Client: My target is a carrier domain-containing protein from Kitasatospora. The site mixes exposed leucines with acidic side chains, so how does a nanobody cover the greasy parts without stranding a charge?

Target sequence: MTDQPAQTSPLHLRVAEMAVAASDGSLPLDGVVAGTATFADFGMSSLSFLRLIDSLENEFGIYVDLEEAAGTLTTVDGLLRYMDGQGIDVHAG

Starting nanobody: QVQLVETGGGLVQPGGSLRLSCTASGFTFRPNLITWYRQAPGKQRELVAVINVLIGDANYTDSVRGRFTISRDNTKNMVYLQMNSLKPEDTAVYYCNVGTRRSWGQGTQVTVSS

Structure prediction before any mutation:
């Protein structure tokens, strides 16, 4: 593991891995980590997306209002910003 | 506030069919996801089916795939769950919802029994 500063934090990688797992491995991890396209652009189904949201709610104890937030929760960075606004320390290791 | 009303439940024999309906009042013009959940006695509520109305994506949990079909009638602002080949395991209260997943309706009881 390198010490080189990168945009990828441990939590960023964790959430990316959760997204890939929710899709049964169909999402490309490298693309999801880099945020080069949205989850939907990578082919994530609505069912897999709901599984990801459920997993985040369970692991971090948050509530996600998909009616208000769905347009902003399209990448790992979007999810982290949402989680930060809910009081999750997205910068801690 | 969105109010959700589920109808169409009832008592049916194994192998039978039911069509559930979902109507919403106060619904915005922007719902992306419409879902059906069910809750059997003593169990947690579980996702059954989802339709993304913008892209037409419909997905189902494994236990109902091939037997249940989610659909939407855009002209009447209604969503349906067609349930065929019903099994006793399908006995539950069925709920529809949108992306909030917070304001649940009363649900509609489906009972599959001889």
């Amino acid at each position: 593991m390198t010490d080189q500063p990168a945009q990828t934090s441990p939590l960023h990688l964790r959430v990316a891995e959760m997204a890939v797992a929710a899709s049964d491995g169909s999402l490309p991890l490298d693309g999801v980590v880099a945020g080069t396209a949205t989850f939907a652009d990578f082919g994530m189904s609505s069912l897999s997306f709901l599984r990801l949201i459920d997993s985040l709610e369970n692991e971090f104890g948050i509530y996600v209002d998909l009616e208000e937030a769905a347009g902003t929760l399209t990448t790992v960075d979007g999810l982290l910003r949402y989680m930060d606004g809910q009081g999750i320390d997205v910068h801690a290791g | 506030q969105v109010q959700l009303v589920e109808t169409g439940g009832g008592l049916v024999q194994p192998g039978g069919s039911l069509r559930l309906s979902c109507t919403a009042s106060g619904f915005t013009f922007r719902p992306n996801l419409i879902t059906w959940y069910r809750q059997a006695p003593g169990k947690q509520r579980e996702l059954v089916a989802v339709i993304n109305v913008l892209i037409g994506d419909a997905n189902y949990t494994d236990s109902v795939r091939g037997r249940f079909t989610i659909s939407r009638d855009n002209t009447k602002n209604m969503v349906y769950l067609q349930m065929n080949s019903l099994k006793p395991e399908d006995t539950a209260v069925y709920y529809c919802n949108v992306g909030t997943r917070r304001s649940w309706g009363q649900g509609t009881q489906v009972t599959v029994s001889s």

Consultant: Polar groups that lose water generally need a partner in its place. All structures and binding outcomes here are computed predictions, and none comes from an assay. Numbering is sequential along each chain, without an antibody scheme.

At the start, the binder's framework Leu47 and CDR2 Val50 rest against the target's Leu47 and Leu50. CDR2 also hydrogen-bonds to target Ser46, while CDR3 runs along target Tyr63 to Glu67. This design is the current lead, and every mutation is in the binder.

Client: What about Arg101→His + Arg102→Val in CDR3? Arg101 forms a salt bridge with target Glu57 and hydrogen-bonds to the target's Val64 backbone, while Arg102 leans on target Tyr63.

Consultant: The variant is inferior by the score and is dropped. No reliable binding pose emerges. Histidine, shorter and mostly neutral, probably cannot replace the salt bridge, though either mutation could be responsible.

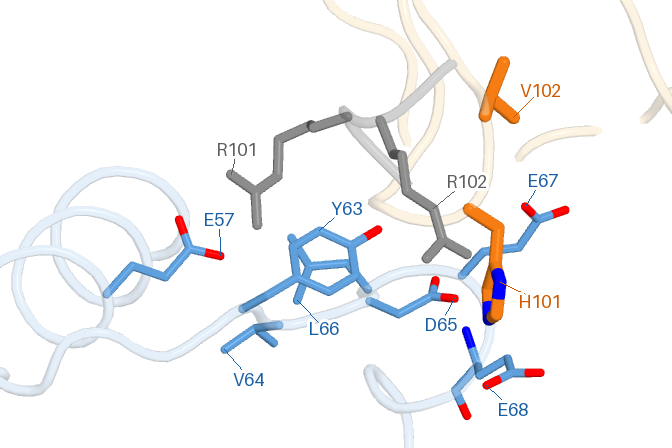
Arg101→His + Arg102→Val overlaid on the earlier pose near target Glu57, Tyr63 and Val64, with old side chains gray, new ones orange and target residues blue. Each close-up shows one of several predicted models, with close polar atoms joined by dashes; only those that persist from model to model count as bonds in the text.

Client: And Asn52→Ser + Asp57→Ser? Both CDR2 residues hydrogen-bond to target Ser46, with Asp57 also reaching its backbone.

Consultant: This is also inferior by the score, so the starting design stays. The variant's placement is uncertain, but serines may be too short to make those bonds.

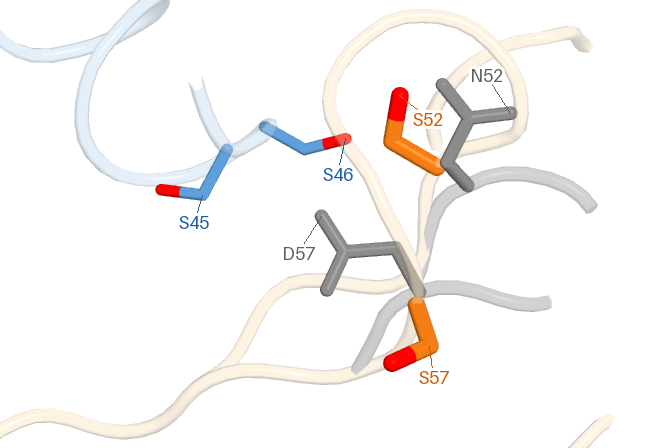
Asn52→Ser + Asp57→Ser overlaid on the earlier pose beside target Ser45 and Ser46.

Client: Suppose it is Asp57→Ser + Thr100→Ser. Asp57 holds target Ser46, and CDR3's Thr100 lies against target Glu67 while its backbone bonds to target Tyr63.

Consultant: By the score, that pair is inferior to the current lead, and its contacts cannot be assigned. Serine could keep a backbone bond, so the missing carboxylate or methyl group is a likelier cost.

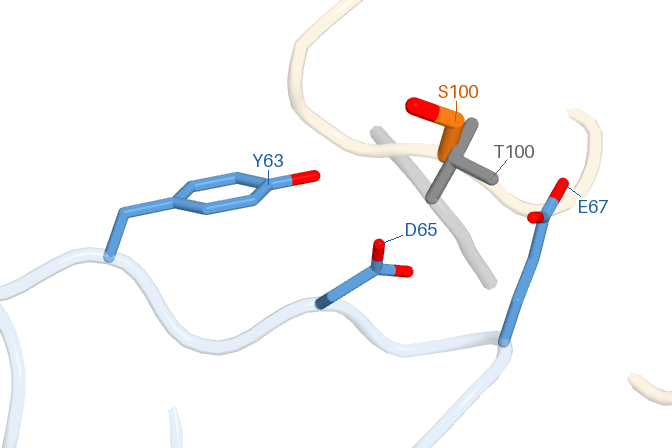
Thr100→Ser with target Tyr63, Asp65 and Glu67.

Client: How does Thr28→Asn + Arg101→Leu fare? Thr28 in CDR1 has no stable target contact, whereas Arg101 engages target Glu57 and Val64.

Consultant: It comes out inferior by the score, without a dependable pose. Leucine's side chain offers neither charge nor hydrogen bonds, which plausibly matters beside a glutamate.

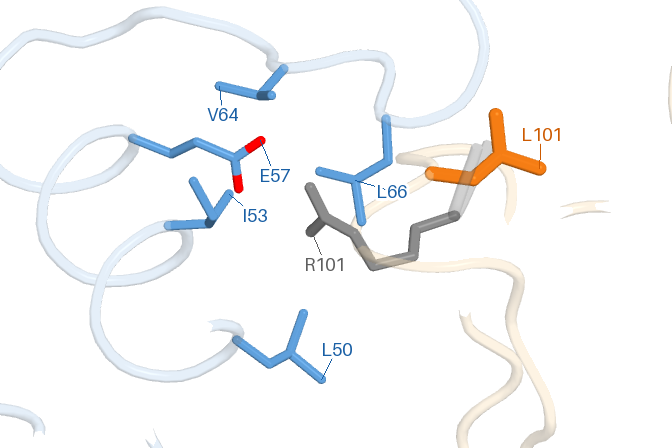
Arg101→Leu among target Leu50, Ile53, Glu57, Val64 and Leu66.

Client: What of Thr28→Ile + Asn59→Ser? Thr28 has no steady partner, and Asn59 in CDR2 sits against target Leu47.

Consultant: This variant is far superior by the score and becomes the current lead. Ser59 hydrogen-bonds to the backbone of target Leu47, while Ile28 makes no lasting contact. A small hydroxyl may fit better near the start of that target helix, but an indirect contribution from Ile28 cannot be excluded.

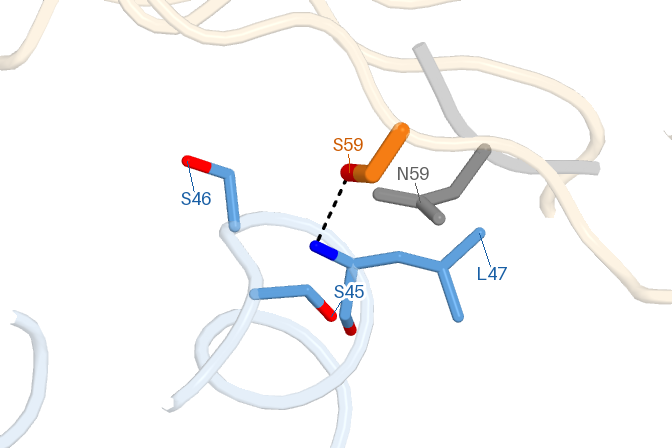
Asn59→Ser beside target Ser45, Ser46 and Leu47.

Client: From there, what does Asp57→Asn + Thr100→Ser do? Asp57 still bonds to target Ser46, and Thr100 meets target Tyr63 and Glu67.

Consultant: The result is far inferior by the score and is set aside, with no trustworthy pose. Asparagine keeps aspartate's size but swaps an acceptor oxygen for a donor group, which may suit target Ser46 poorly. Thr100's lost methyl could also count.

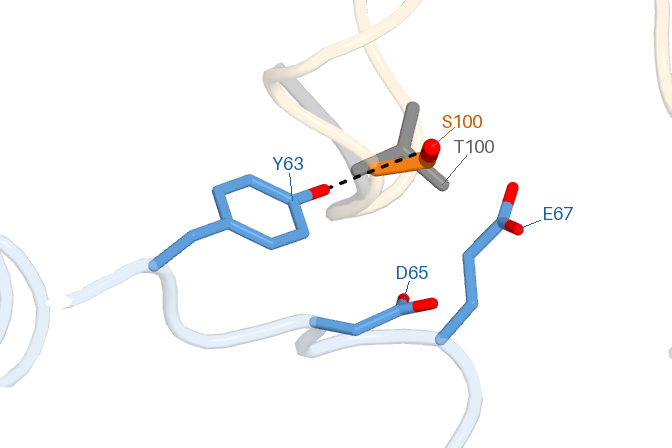
Thr100→Ser near target Tyr63, Asp65 and Glu67.

Client: Consider Ser59→Gly + Gly99→Leu. Ser59 bonds to the target's Leu47 backbone, and the backbone of CDR3's Gly99 bonds to target Leu66 and Glu67.

Consultant: Against the current lead, it is far inferior by the score. Its binding geometry is unresolved. Glycine removes the bonding hydroxyl, and leucine may crowd a place where the two backbones approach closely.

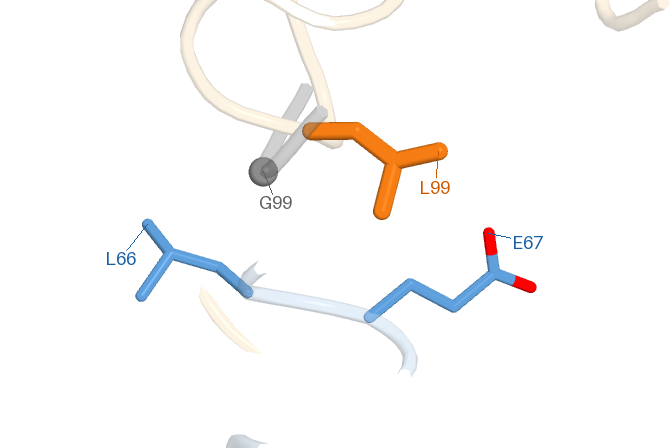
Gly99→Leu with target Leu66 and Glu67.

Client: And Asp57→Asn + Ser59→Asn, changing the hydrogen-bond partners of target Ser46 and Leu47?

Consultant: That is inferior by the score, by a wide margin, and cannot be placed with confidence. Restoring Asn59 while neutralizing Asp57 probably disturbs neighboring bonds to the same helix end.

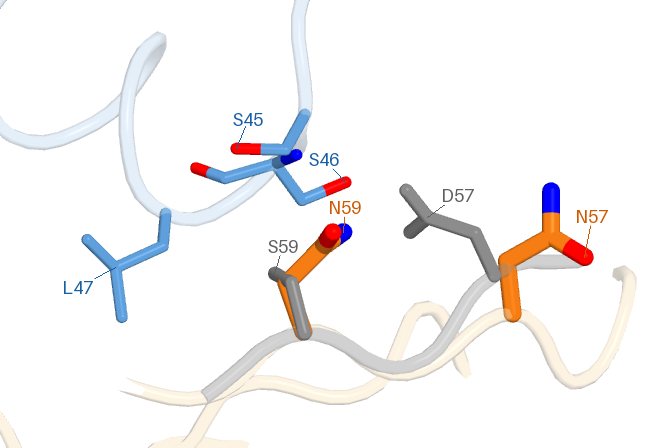
Asp57→Asn + Ser59→Asn overlaid on the earlier pose by target Ser45, Ser46 and Leu47.

Client: What happens with Asn52→Ile + Gly99→Lys? Asn52 touches and bonds to target Ser46, and Gly99 bonds to target Leu66 and Glu67.

Consultant: The variant is far inferior by the score, with no settled pose. Isoleucine cannot make the amide's hydrogen bond, and lysine may be too bulky here despite the acidic residues nearby.

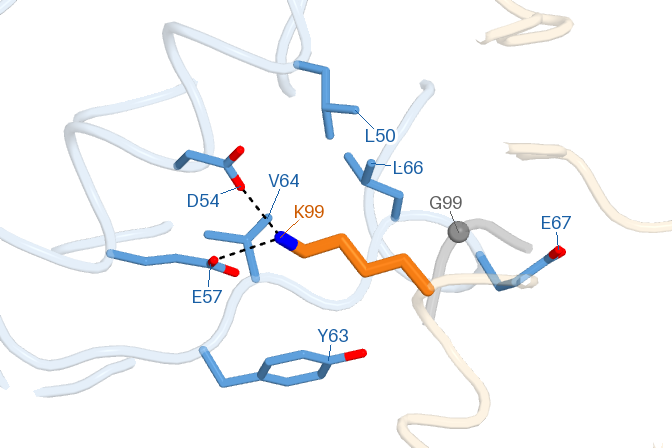
Gly99→Lys amid target Asp54, Glu57, Leu66 and Glu67.

Client: How about Arg30→Lys + Leu54→Ser? Arg30 in CDR1 only grazes target Glu67, and Leu54 in CDR2 brushes target Ala70 and Gly71.

Consultant: By the score it is far inferior, and the current lead stays. No reliable pose is available, and such faint contacts do not explain so large a drop.

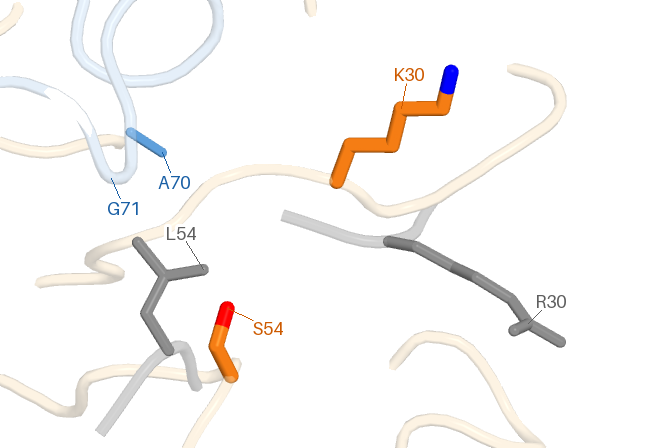
Arg30→Lys + Leu54→Ser with target Ala70 and Gly71.

Client: Take Asn52→Asp + Ser59→Asn, where the present residues bond to target Ser46 and the target's Leu47 backbone.

Consultant: It proves far inferior by the score, and its placement is doubtful. Losing the serine's bond may contribute, as may putting another negative charge near the binder's Asp57.

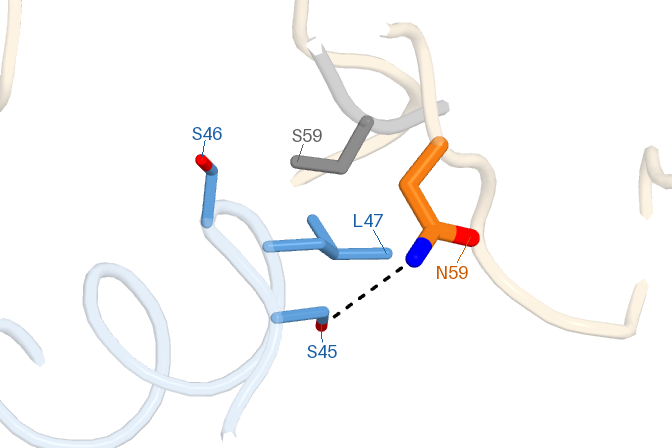
Ser59→Asn next to target Ser45, Ser46 and Leu47.

Client: What about Val53→Ser + Val98→Ser? Val53 in CDR2 has no regular target contact, and Val98 in CDR3 just reaches target Glu67.

Consultant: This one is superior by the score and takes over as the current lead. Ser98 nestles against target Glu67 and hydrogen-bonds to it, while Ser53 has no steady partner. The backbones of binder Asn32 and Gly99 lose their bonds to that glutamate. A hydroxyl probably suits the carboxylate better than valine does, although Ser53's share is unknown.

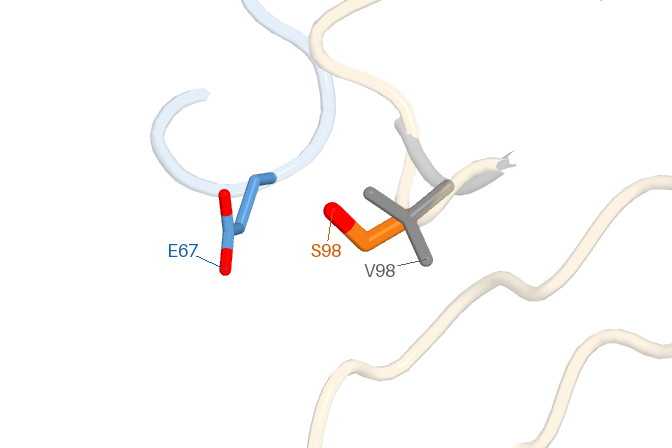
Val98→Ser beside target Glu67.

Client: And Gly99→Met + Thr100→Arg? Gly99 pairs backbone to backbone with target Leu66, and Thr100 bonds to target Tyr63 and rests on target Glu67.

Consultant: The pair is far inferior by the score and is not kept. Met99 retains the backbone bond and adds packing against target Leu66, but Arg100 only skims target Tyr63. Binder Asn52, Leu54 and Ile55 lose their packing against target Ser46, Ala70 and Ala40, respectively. Extra bulk in CDR3 may shift how CDR2 sits.

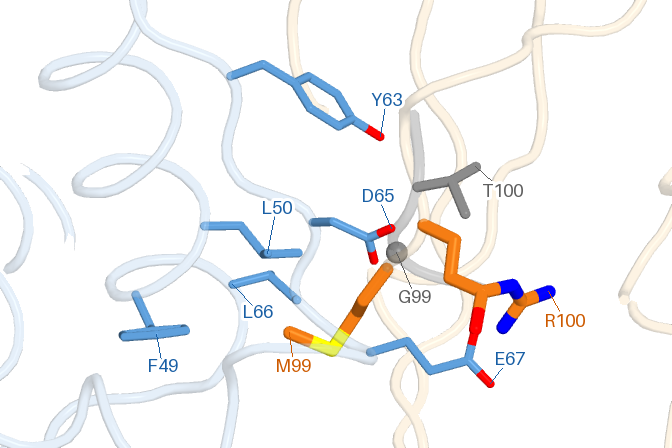
Gly99→Met + Thr100→Arg among target Leu50, Tyr63, Leu66 and Glu67.

Client: What comes of Thr35→Val + Ala58→Ser? Thr35 in CDR1 lightly touches target Leu50, and Ala58 in CDR2 has no consistent contact.

Consultant: Superior by the score, this variant becomes the current lead. Val35 now presses against target Leu50, while Ser58 finds no stable partner. Replacing a hydroxyl with a methyl likely improves the hydrophobic match at almost the same size, though neither mutation is seen alone.

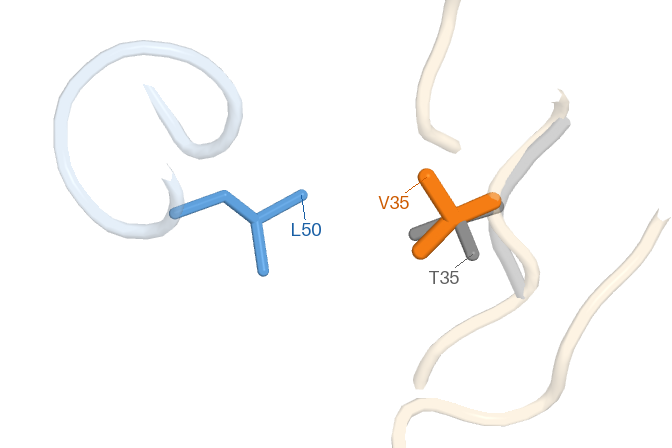
Thr35→Val beside target Leu50.

Client: Consider Ser59→Pro + Arg101→Gln. Ser59 bonds to the target's Leu47 backbone, and Arg101 now bridges target Asp54 and Glu57 as well as bonding to target Val64.

Consultant: That is far inferior by the score. Pro59 lies against target Ser45, Ser46 and Leu47 without the hydrogen bond, and Gln101 merely brushes target Tyr63. Target Glu67 trades its contacts with binder Phe29 and Ser98 for bonds and packing with binder Asn32. The new contacts apparently cannot repay the lost salt bridges and hydrogen bonds.

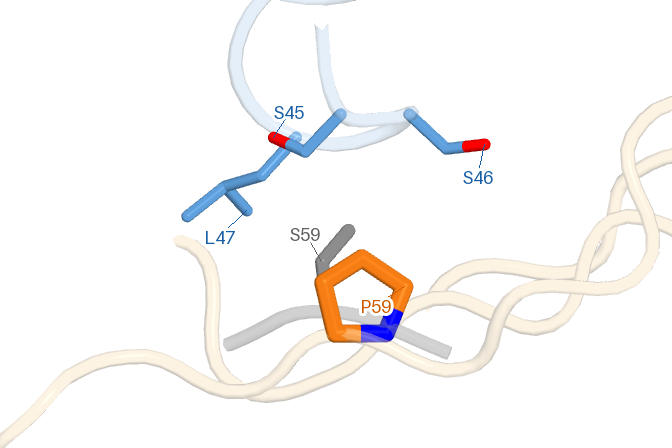
Ser59→Pro with target Ser45, Ser46 and Leu47.

Client: How does Leu54→Gln + Arg102→Tyr compare? In the current lead, Leu54 rests on target Ala70 and Arg102 on target Tyr63.

Consultant: By the score, it is far inferior. Both new residues make only glancing contact with those partners. Target Glu67 again leaves binder Phe29 and Ser98 to bond with binder Asn32, and binder Arg101 gains packing against target Leu66. Looser contact at the edges may let the interface rearrange.

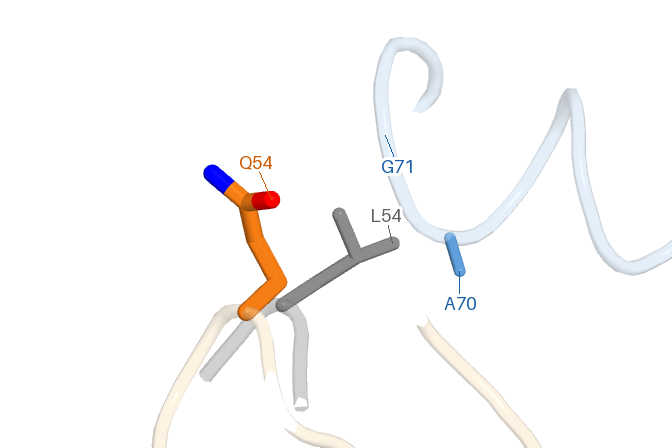
Leu54→Gln near target Ala70 and Gly71.

Client: What about Asp57→Asn + Gly99→Asp? Asp57 touches target Ser46 and bonds to its side chain and backbone, while Gly99 pairs with the target's Leu66 backbone.

Consultant: It is far inferior by the score and yields no credible pose. Neutralizing Asp57 may disrupt its bonds, and Asp99 may be repelled by the acidic target surface.

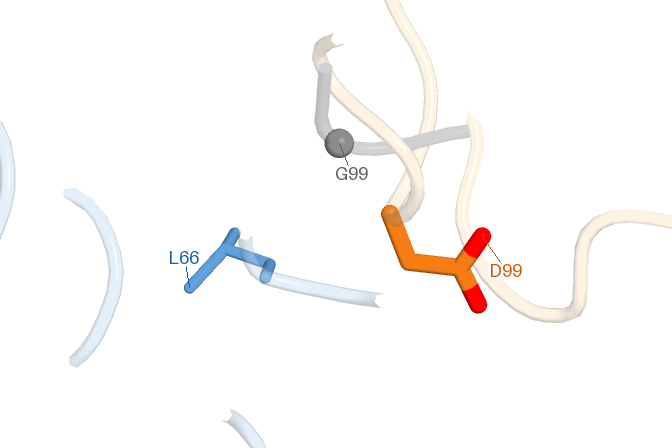
Gly99→Asp beside target Leu66.

Client: Which design is best overall?

Consultant: The one carrying Thr28→Ile + Thr35→Val + Val53→Ser + Ala58→Ser + Asn59→Ser + Val98→Ser. It is far superior to the start by the score, and its interface is predicted with confidence.

Final sequence: QVQLVETGGGLVQPGGSLRLSCTASGFIFRPNLIVWYRQAPGKQRELVAVINSLIGDSSYTDSVRGRFTISRDNTKNMVYLQMNSLKPEDTAVYYCNSGTRRSWGQGTQVTVSS

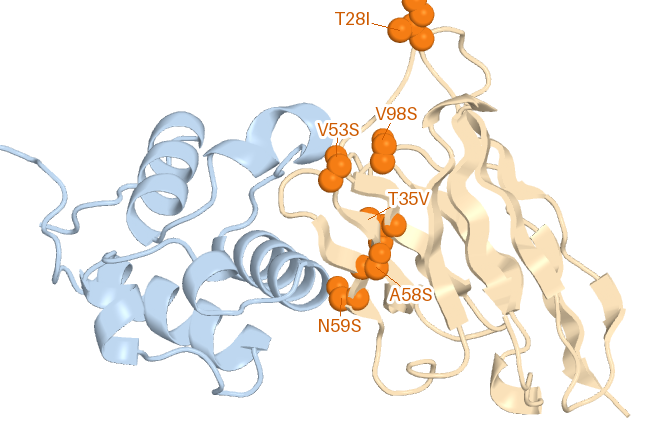
The whole final complex, with the target pale blue, the binder pale orange and side chains that differ from the start as orange spheres.

Client: So what does this target want from a binder?

Consultant: Because the mutations come in pairs, preferences at single positions are inferences. At target Ser46 and Leu47, the predictions favor compact hydrogen-bonding side chains: the binder's Asn52, Asp57 and Ser59. Over target Leu47 and Leu50, they favor hydrophobic cover, supplied between them by binder Val35, Leu47 and Val50. Binder Leu54 and Ile55 extend that cover to target Ala70 and Ala40.

In CDR3, they favor Gly99 and Thr100 making backbone bonds to target Leu66 and Tyr63, a long, positive Arg101 for target Asp54 and Glu57, and Arg102 lying against target Tyr63. Target Glu67 is met by the small hydroxyl of binder Ser98, with binder Phe29 alongside.

The predictions disfavor variants that remove the charge at binder position 57 or 101, add bulk at 99 and 100, replace Asn52 or Ser59, or make Leu54 polar. They favor modest changes that match the local chemistry, with a hydroxyl facing a polar group and a methyl facing a leucine.